# Substitutions in a nanobody against a cellobiose-specific IIA component

The target is the cellobiose-specific IIA component of the PTS system from Bacillota: MEDNNQFSEENVKNTMNIILNAGDARDFISKALDDVANSNYDNAKENMKKANEKLVKAHRLQTKKIQEEAEGKPIQYSVLFTHAQDTLMTINTEYNLANHLIKIFEKRDCQCKGDLNEKK

The starting nanobody, numbered sequentially along its chain: QVQLVESGGGSVQAGGSLRLSCAASGVTDYIDVMGWFRQAPGKQREFVAAILVAYGATYYADSVKGRFTITRDNAKNTMYLQMDSLKPEDTAVYYCNAIIRDSRGKATEYWGQGTQVTVSS

In silico complex, binder last:
Amino acid sequence: MEDNNQFSEENVKNTMNIILNAGDARDFISKALDDVANSNYDNAKENMKKANEKLVKAHRLQTKKIQEEAEGKPIQYSVLFTHAQDTLMTINTEYNLANHLIKIFEKRDCQCKGDLNEKK
Amino acid sequence: QVQLVESGGGSVQAGGSLRLSCAASGVTDYIDVMGWFRQAPGKQREFVAAILVAYGATYYADSVKGRFTITRDNAKNTMYLQMDSLKPEDTAVYYCNAIIRDSRGKATEYWGQGTQVTVSS
Repeated sequence: MEDNNQFSEENVKNTMNIILNAGDARDFISKALDDVANSNYDNAKENMKKANEKLVKAHRLQTKKIQEEAEGKPIQYSVLFTHAQDTLMTINTEYNLANHLIKIFEKRDCQCKGDLNEKK
Repeated sequence: QVQLVESGGGSVQAGGSLRLSCAASGVTDYIDVMGWFRQAPGKQREFVAAILVAYGATYYADSVKGRFTITRDNAKNTMYLQMDSLKPEDTAVYYCNAIIRDSRGKATEYWGQGTQVTVSS
């Protein structure tokens, strides 16, 4: 059974919002990596929290589509949704990598400053 | 500074045709998605058509499928909406819309000012 105009329009709007929220997350990830380059690790972590908030919004919109499929509604394949999903997954990978990079460089900066003798 | 400028609106008799244009300027990296939305008096803005710029894939609202065609001229950063077999129900302000990425990957949504399309019985 083919869903018509109303369902398709809501899916397009939700799909565009996935792209927009994922893009906002990428902007914060980029700012966090700029912070790492300047050894501003607290700022980097704050920007990563903001990125995560945007990723959570984007994932909620993706989950809404999955929930509709699980309820047995007809699936209408959309190249626009596929593009949004690829965008979200790629940026989610960048988020995970950026978290690892923050940890790596913060640890290396700590070792360079010779702070091995904290209070014992 | 990104600007979207629509043109080509006007009045036409039912069954007639119009071609809308949307020119994008100030794009610093690339346009991800371009599209058209419309708003009739007293109604919410609704989706009409979109194009995924890199892939050339198009998507249409069911109410316009087979009558409207979205195309893009890559050389001019201009998108077109060819509207055929127009009906009075197509009367609305038509807005150009784009999702444009900057060099950092931030995606921002932009809207044109709108162009009026009026279809008489």

All structures and binding outcomes here are computed predictions, not measurements.

## CDR3 and its partners in the other loops

Trial 1 changes the binder's Tyr59 to Phe, Ile99 to Pro, Gly105 to Ser and Ala107 to Val. Tyr59 rests on the target's Val12, Ile99 on Met16, Ile19 and Leu20, and Ala107 on Leu20, while Gly105 grazes Gly23 and Arg26. Predicted binding trails that of the template, the best design so far. No reliable pose emerges, but proline may distort the CDR3 backbone.

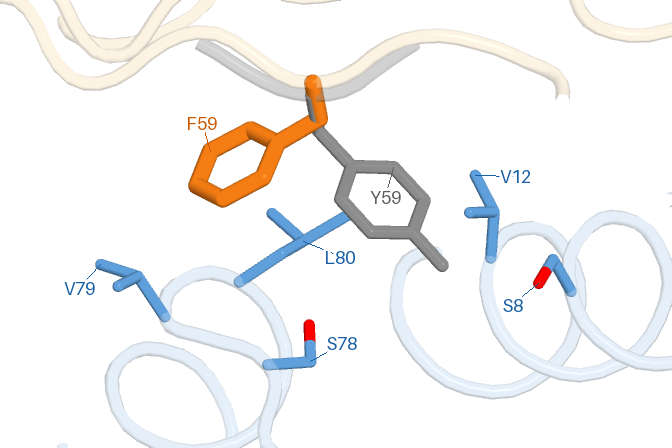
Tyr59 to Phe, overlaid on the template's pose near the target's Val12, Ser78 and Leu80, with the old side chain gray, the new one orange and target residues blue. Dashes in these pictures mark polar contacts in a single prediction; the description keeps to bonds found in a majority of the models.

Trial 2 pairs Asp32 to Leu with Ile99 to Phe. Asp32 hydrogen-bonds to the target's His83, and Ile99 covers the hydrophobic patch around Met16. Against the template, modelled binding is weaker. The placement is uncertain, though leucine cannot supply that hydrogen bond and phenylalanine may crowd the patch.

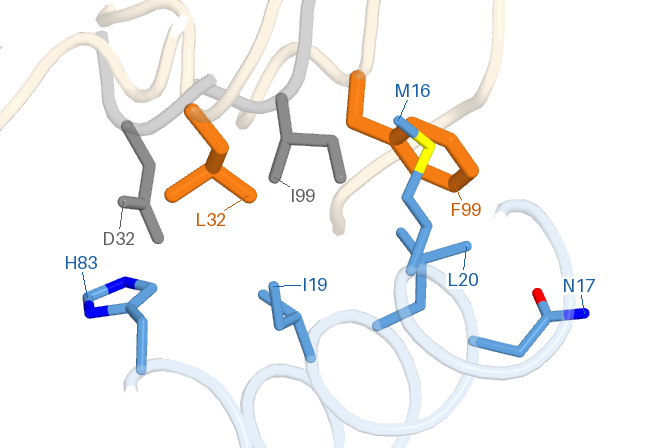
Ile99 to Phe and Asp32 to Leu, with the target's Met16, Ile19, Leu20 and His83.

Trial 3 makes Asn97 to Arg and Arg104 to Lys. Asn97 only brushes the target's Met16, whereas Arg104 forms a salt bridge with Asp27, hydrogen-bonds to Ser30 and leans on Lys31. The pair is likely a setback, and yields no dependable pose. Lysine keeps the charge but may not reproduce arginine's spread of hydrogen bonds.

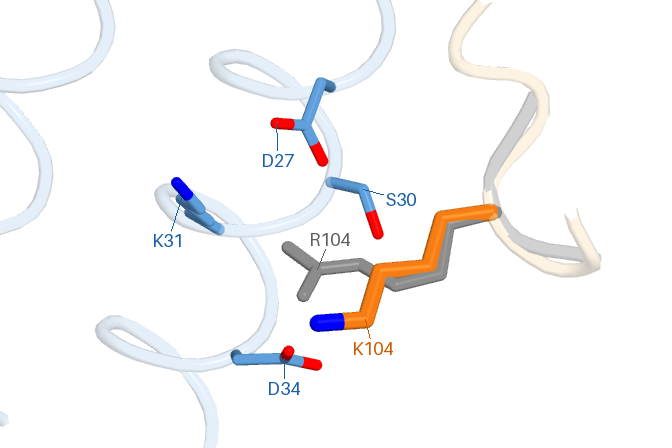
Arg104 to Lys, overlaid on the template's pose beside the target's Asp27, Ser30 and Lys31.

For trial 4, consider Leu52 to His with Asn97 to Ile. Leu52 nestles against the target's Val79, Leu80 and His83, and Asn97 lies at the edge of Met16. Predicted affinity is lowered. The complex is poorly defined, but histidine may be too polar for this largely hydrophobic spot.

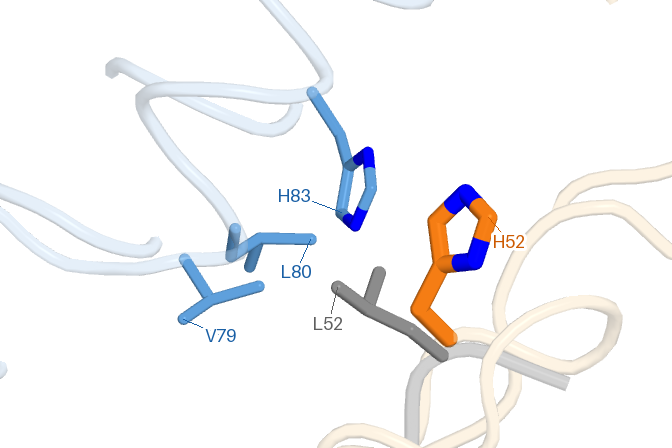
Leu52 to His, with the target's Val79, Leu80 and His83.

Trial 5 combines Tyr59 to Gln, Ile99 to Ala, Lys106 to His and Glu109 to Met. The original residues touch the target's Val12, Met16 patch, Asp27 and Leu20, respectively. The set is computed to reduce affinity. With no trustworthy pose, one possible cause is the space alanine leaves over the patch.

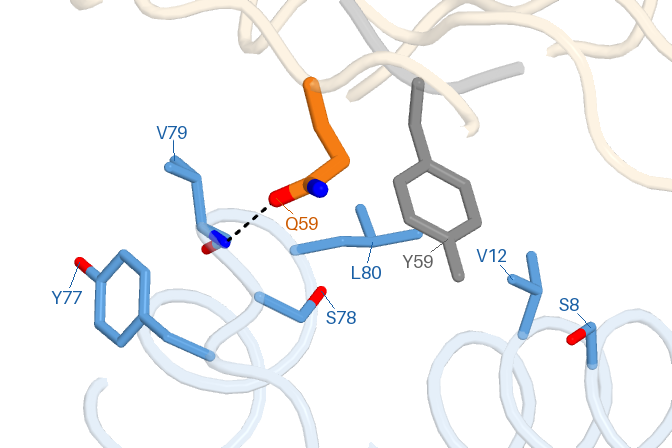
Tyr59 to Gln, with the target's Val12, Ser78, Val79 and Leu80.

Trial 6 changes Ile99 to Val, on the same patch, and Gly105 to Tyr, at the fringe of the target's Gly23 and Arg26. In the computational screen, the pair weakens binding and gives no settled pose. Position 99 may need isoleucine's exact shape, or position 105 glycine's flexibility.

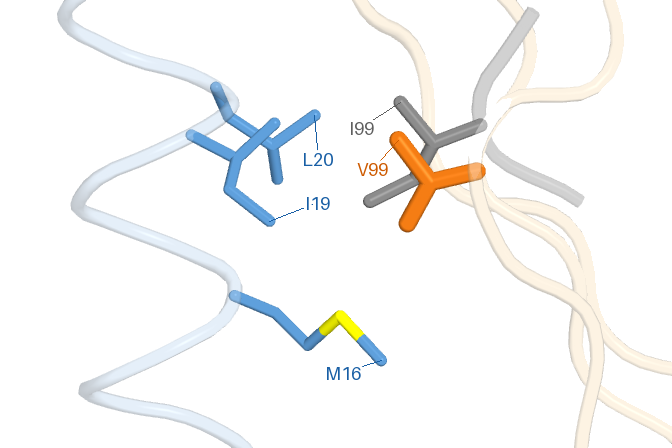
Ile99 to Val, with the target's Met16, Ile19 and Leu20.

## The surfaces around the target's Val79 and Asp27

Trial 7 joins Leu52 to Ile with Arg104 to Lys, altering the contacts with the target's Val79, Leu80 and His83 and the salt bridge to Asp27. Predicted binding falls short of the template's, with the pose unresolved. Both substitutions are conservative, but the recurrence of Lys104 in a weaker variant suggests that charge alone is insufficient there.

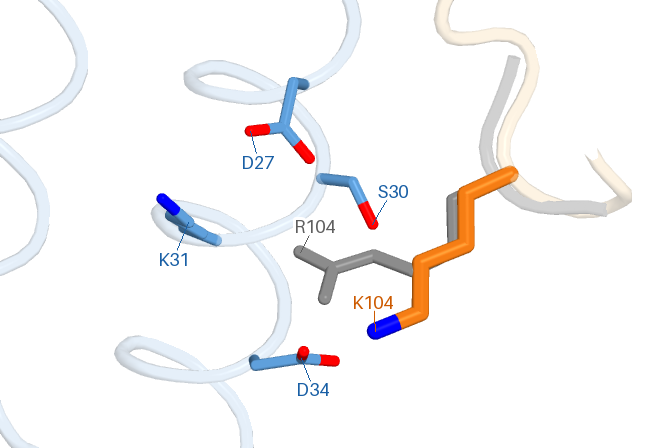
Arg104 to Lys, with the target's Asp27, Ser30, Lys31 and Asp34.

Trial 8 makes Leu52 to Asn, beside the target's Val79 and Leu80, and Lys106 to Ile, where lysine lies against Asp27. Compared with the template, expected binding is weaker. No clear pose forms, but asparagine plausibly offers too little nonpolar surface, and isoleucine removes a positive charge near an acid.

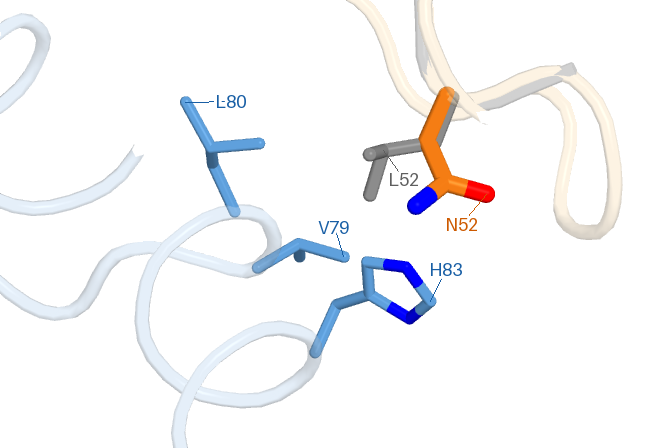
Leu52 to Asn, overlaid on the template's pose by the target's Val79, Leu80 and His83.

Trial 9 tests Leu52 to Tyr, at the same site, with Glu109 to Lys, where glutamate touches the target's Leu20. This is likely a wash, and the template stays. Tyr52 keeps leucine's contacts and adds a hydrogen bond to His83, while Lys109 still meets Leu20. The pose shifts: the binder's Phe47 gains contact with the target's Glu9 and Lys13, and Tyr55 with Val79, but Val33 leaves Leu80 and Ala57 leaves Val79. These gains and losses may cancel.

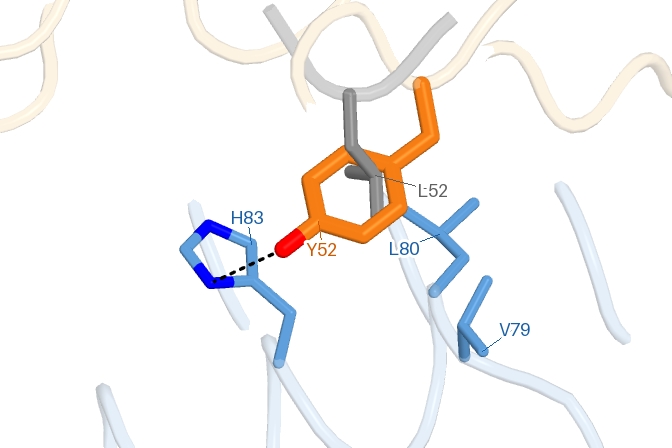
Leu52 to Tyr, with the target's Val79, Leu80 and His83.

In trial 10, consider Ala57 to Pro and Arg104 to Pro. Ala57 sits on the target's Val79, and Arg104 pairs with Asp27. Modelled affinity drops, and the binder finds no convincing position. Proline cannot form the salt bridge and may strain either loop.

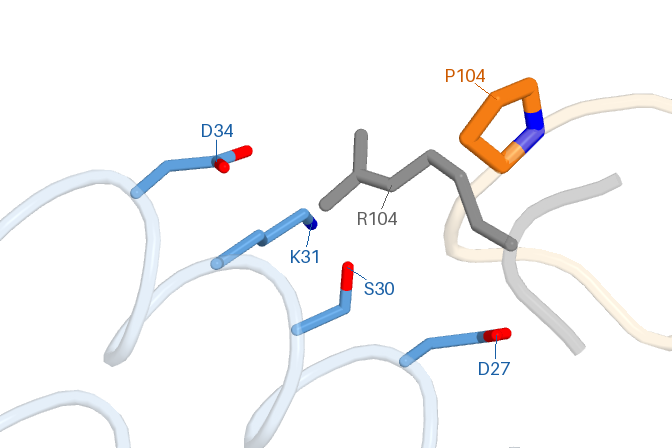
Arg104 to Pro, with the target's Asp27, Ser30 and Lys31.

## The loops facing the target's His83 and Leu80

Trial 11 changes Asp32 to Tyr and Ala50 to Met. Asp32 bonds to the target's His83, while Ala50 has no consistent target contact. The variant is predicted to be affinity-reducing. Its pose is unreliable, but either larger side chain could cause crowding, and His83 loses its carboxylate partner.

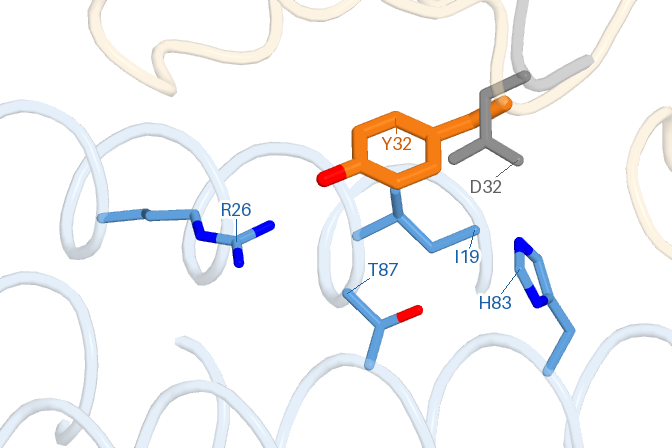
Asp32 to Tyr, with the target's Ile19, Arg26, His83 and Thr87.

Trial 12 brings Val33 to Trp, Arg104 to Glu, Lys106 to His and Ala107 to Ser. Val33 touches the target's Met16 and Leu80, Arg104 and Lys106 meet Asp27, and Ala107 meets Leu20. The screen predicts weaker binding, without a credible pose. Asp27 may repel the glutamate, and tryptophan may be too bulky.

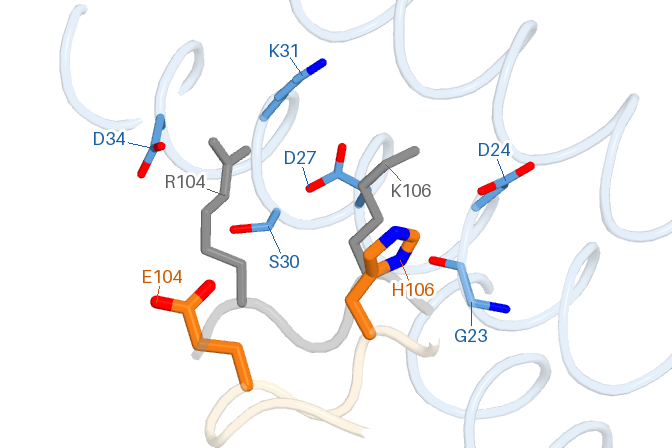
Arg104 to Glu and Lys106 to His, with the target's Asp24, Asp27, Ser30 and Asp34.

Trial 13 couples Leu52 to His with Arg101 to Ile. Leu52 contacts the target's Val79, Leu80 and His83, and Arg101 sits near the like-charged Arg26. Computed binding lags behind the template's, and the pose is undetermined. Removing a repulsion ought to help, so suspicion falls on His52, though it is never tested alone.

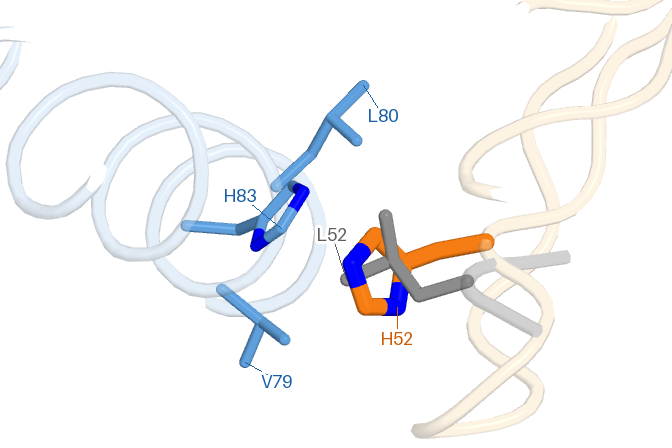
Leu52 to His, with the target's Val79, Leu80 and His83.

Trial 14 makes Val33 to Ile and Tyr55 to Ala. Val33 lies on the target's Met16 and Leu80, and Tyr55 skims His83. Against the template, predicted binding is far stronger, and this variant becomes the template. Ile33 packs against Met16 and His83, while Ala55 makes no lasting contact. The binder's Ala50 now reaches Leu80, and Arg104 adds a hydrogen bond to the Ser30 backbone. A slightly larger aliphatic residue may fill the space better, or removing the ring may let the binder settle closer.

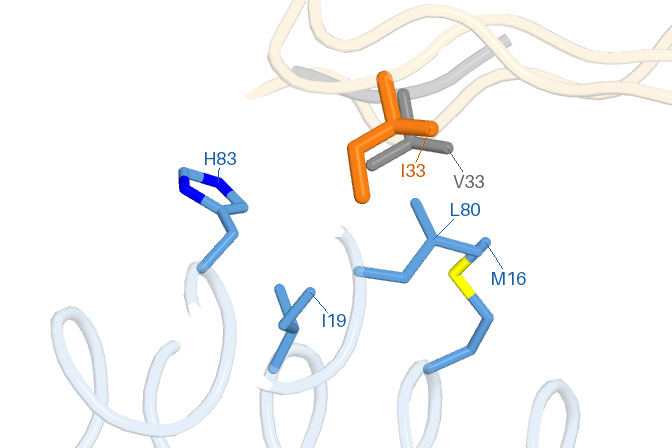
Val33 to Ile, with the target's Met16, Ile19, Leu80 and His83.

## The two ends of the interface

Trial 15 changes Arg104 to Glu and Thr108 to Trp. In this template Arg104 forms salt bridges with the target's Asp27 and Asp34, bonds to Ser30 and touches Lys31, while Thr108 grazes Leu20. The pair is likely a major setback, with no well-defined pose. Placing an acid beside these aspartates probably turns attraction into repulsion, although tryptophan may contribute.

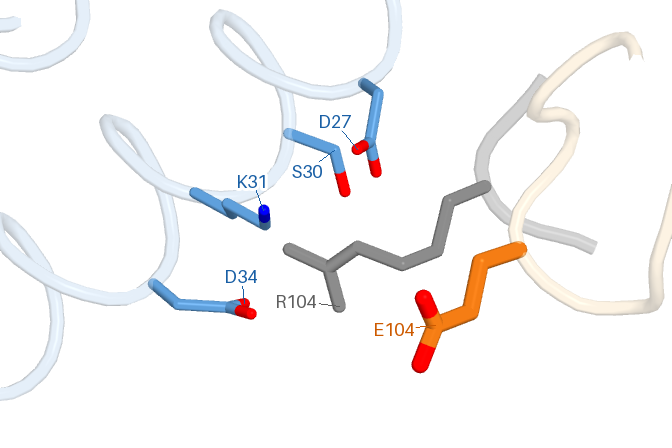
Arg104 to Glu, overlaid on the template's pose near the target's Asp27, Ser30 and Asp34.

For trial 16, consider Tyr59 to Asp and Arg101 to Tyr. Tyr59 now rests on the target's Ser78 and Leu80, and Arg101 remains near Arg26. Predicted affinity is raised, and both substitutions enter the template. Asp59 hydrogen-bonds to Ser78 and the backbone of Val79 and Leu80, and touches Phe7. Tyr101 only brushes Ile19 and Thr87. The binder's Phe47 gains contact with Phe7 but loses a backbone hydrogen bond to Glu9, and Arg104 loses its bond to the Ser30 backbone.

A short carboxylate is well suited to accepting backbone hydrogen bonds, which the earlier phenylalanine cannot do and neutral glutamine may do less well. Relief of the repulsion with Arg26 may also help.

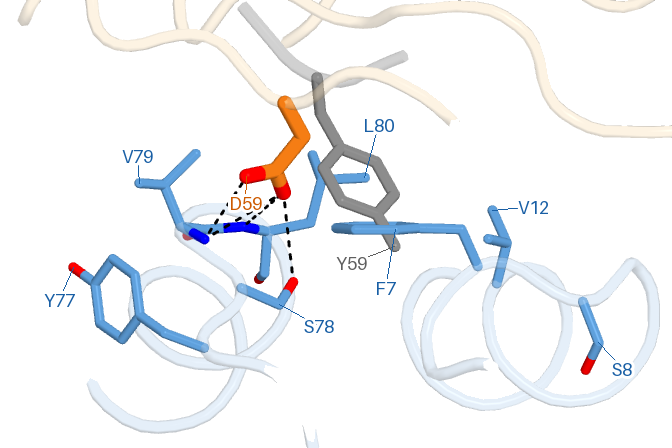
Tyr59 to Asp, with the target's Phe7, Ser78, Val79 and Leu80.

Trial 17 combines Thr58 to Ile, Tyr101 to Leu, Ala107 to Phe and Glu109 to Lys. Thr58 grazes the target's Val79, and Tyr101 grazes Ile19 and Thr87. Ala107 hovers near Ile19, Leu20, Gly23 and Asp24, and Glu109 touches Leu20. The set is modelled as affinity-enhancing and is carried forward.

Phe107 packs against Ile19, Leu20, Gly23 and Thr87, while the binder's Ile99 gives up Ile19 and Leu20. Ile58 and Leu101 make only marginal contact, Lys109 stays on Leu20, and the Gly105 backbone gains a hydrogen bond to Arg26. The ring plausibly fills room beside Gly23 that alanine, valine or serine would leave open, but no variant isolates its effect.

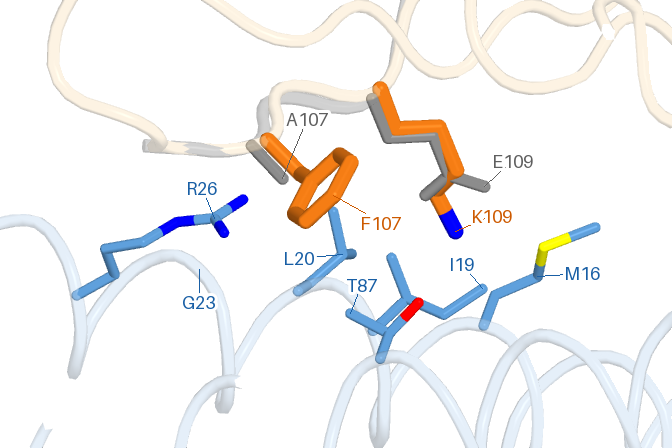
Ala107 to Phe and Glu109 to Lys, with the target's Ile19, Leu20, Gly23 and Thr87.

## What the target wants from a binder

The best design overall comes from trial 17: QVQLVESGGGSVQAGGSLRLSCAASGVTDYIDIMGWFRQAPGKQREFVAAILVAAGAIDYADSVKGRFTITRDNAKNTMYLQMDSLKPEDTAVYYCNAIILDSRGKFTKYWGQGTQVTVSS

It carries Ile33, Ala55, Ile58, Asp59, Leu101, Phe107 and Lys109. Its modelled interface is confident, and its predicted binding far exceeds that of the starting nanobody.

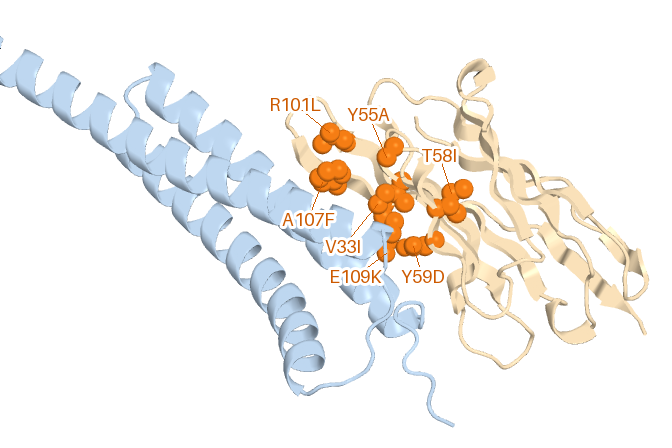
The whole final complex, with the target pale blue, the binder pale orange and the side chains that differ from the start as orange spheres.

The predictions favor a hydrophobic center. The binder's Ile33 and Ile99 cover the target's Met16, and aromatic Phe107 covers Ile19, Leu20 and Gly23. Ala50, Leu52 and Ala57 meet the stretch from Val79 to His83, with tyrosine apparently tolerated at 52. Framework Phe37 and Phe47 rest on Val12.

Around that center, they favor precise polar partners: the binder's Asp59 for the target's Ser78 and adjoining backbone, Asp32 for His83, and Arg104 for Asp27, Ser30 and Asp34. An uncharged residue at 101 appears to suit nearby Arg26.

Because every substitution is tested alongside others, the cautions are inferences. The predictions argue against replacing Asp32, Ile99, Gly105 or Lys106, against histidine or asparagine at 52 and tryptophan at 33, and most clearly against giving up Arg104, especially for an acid.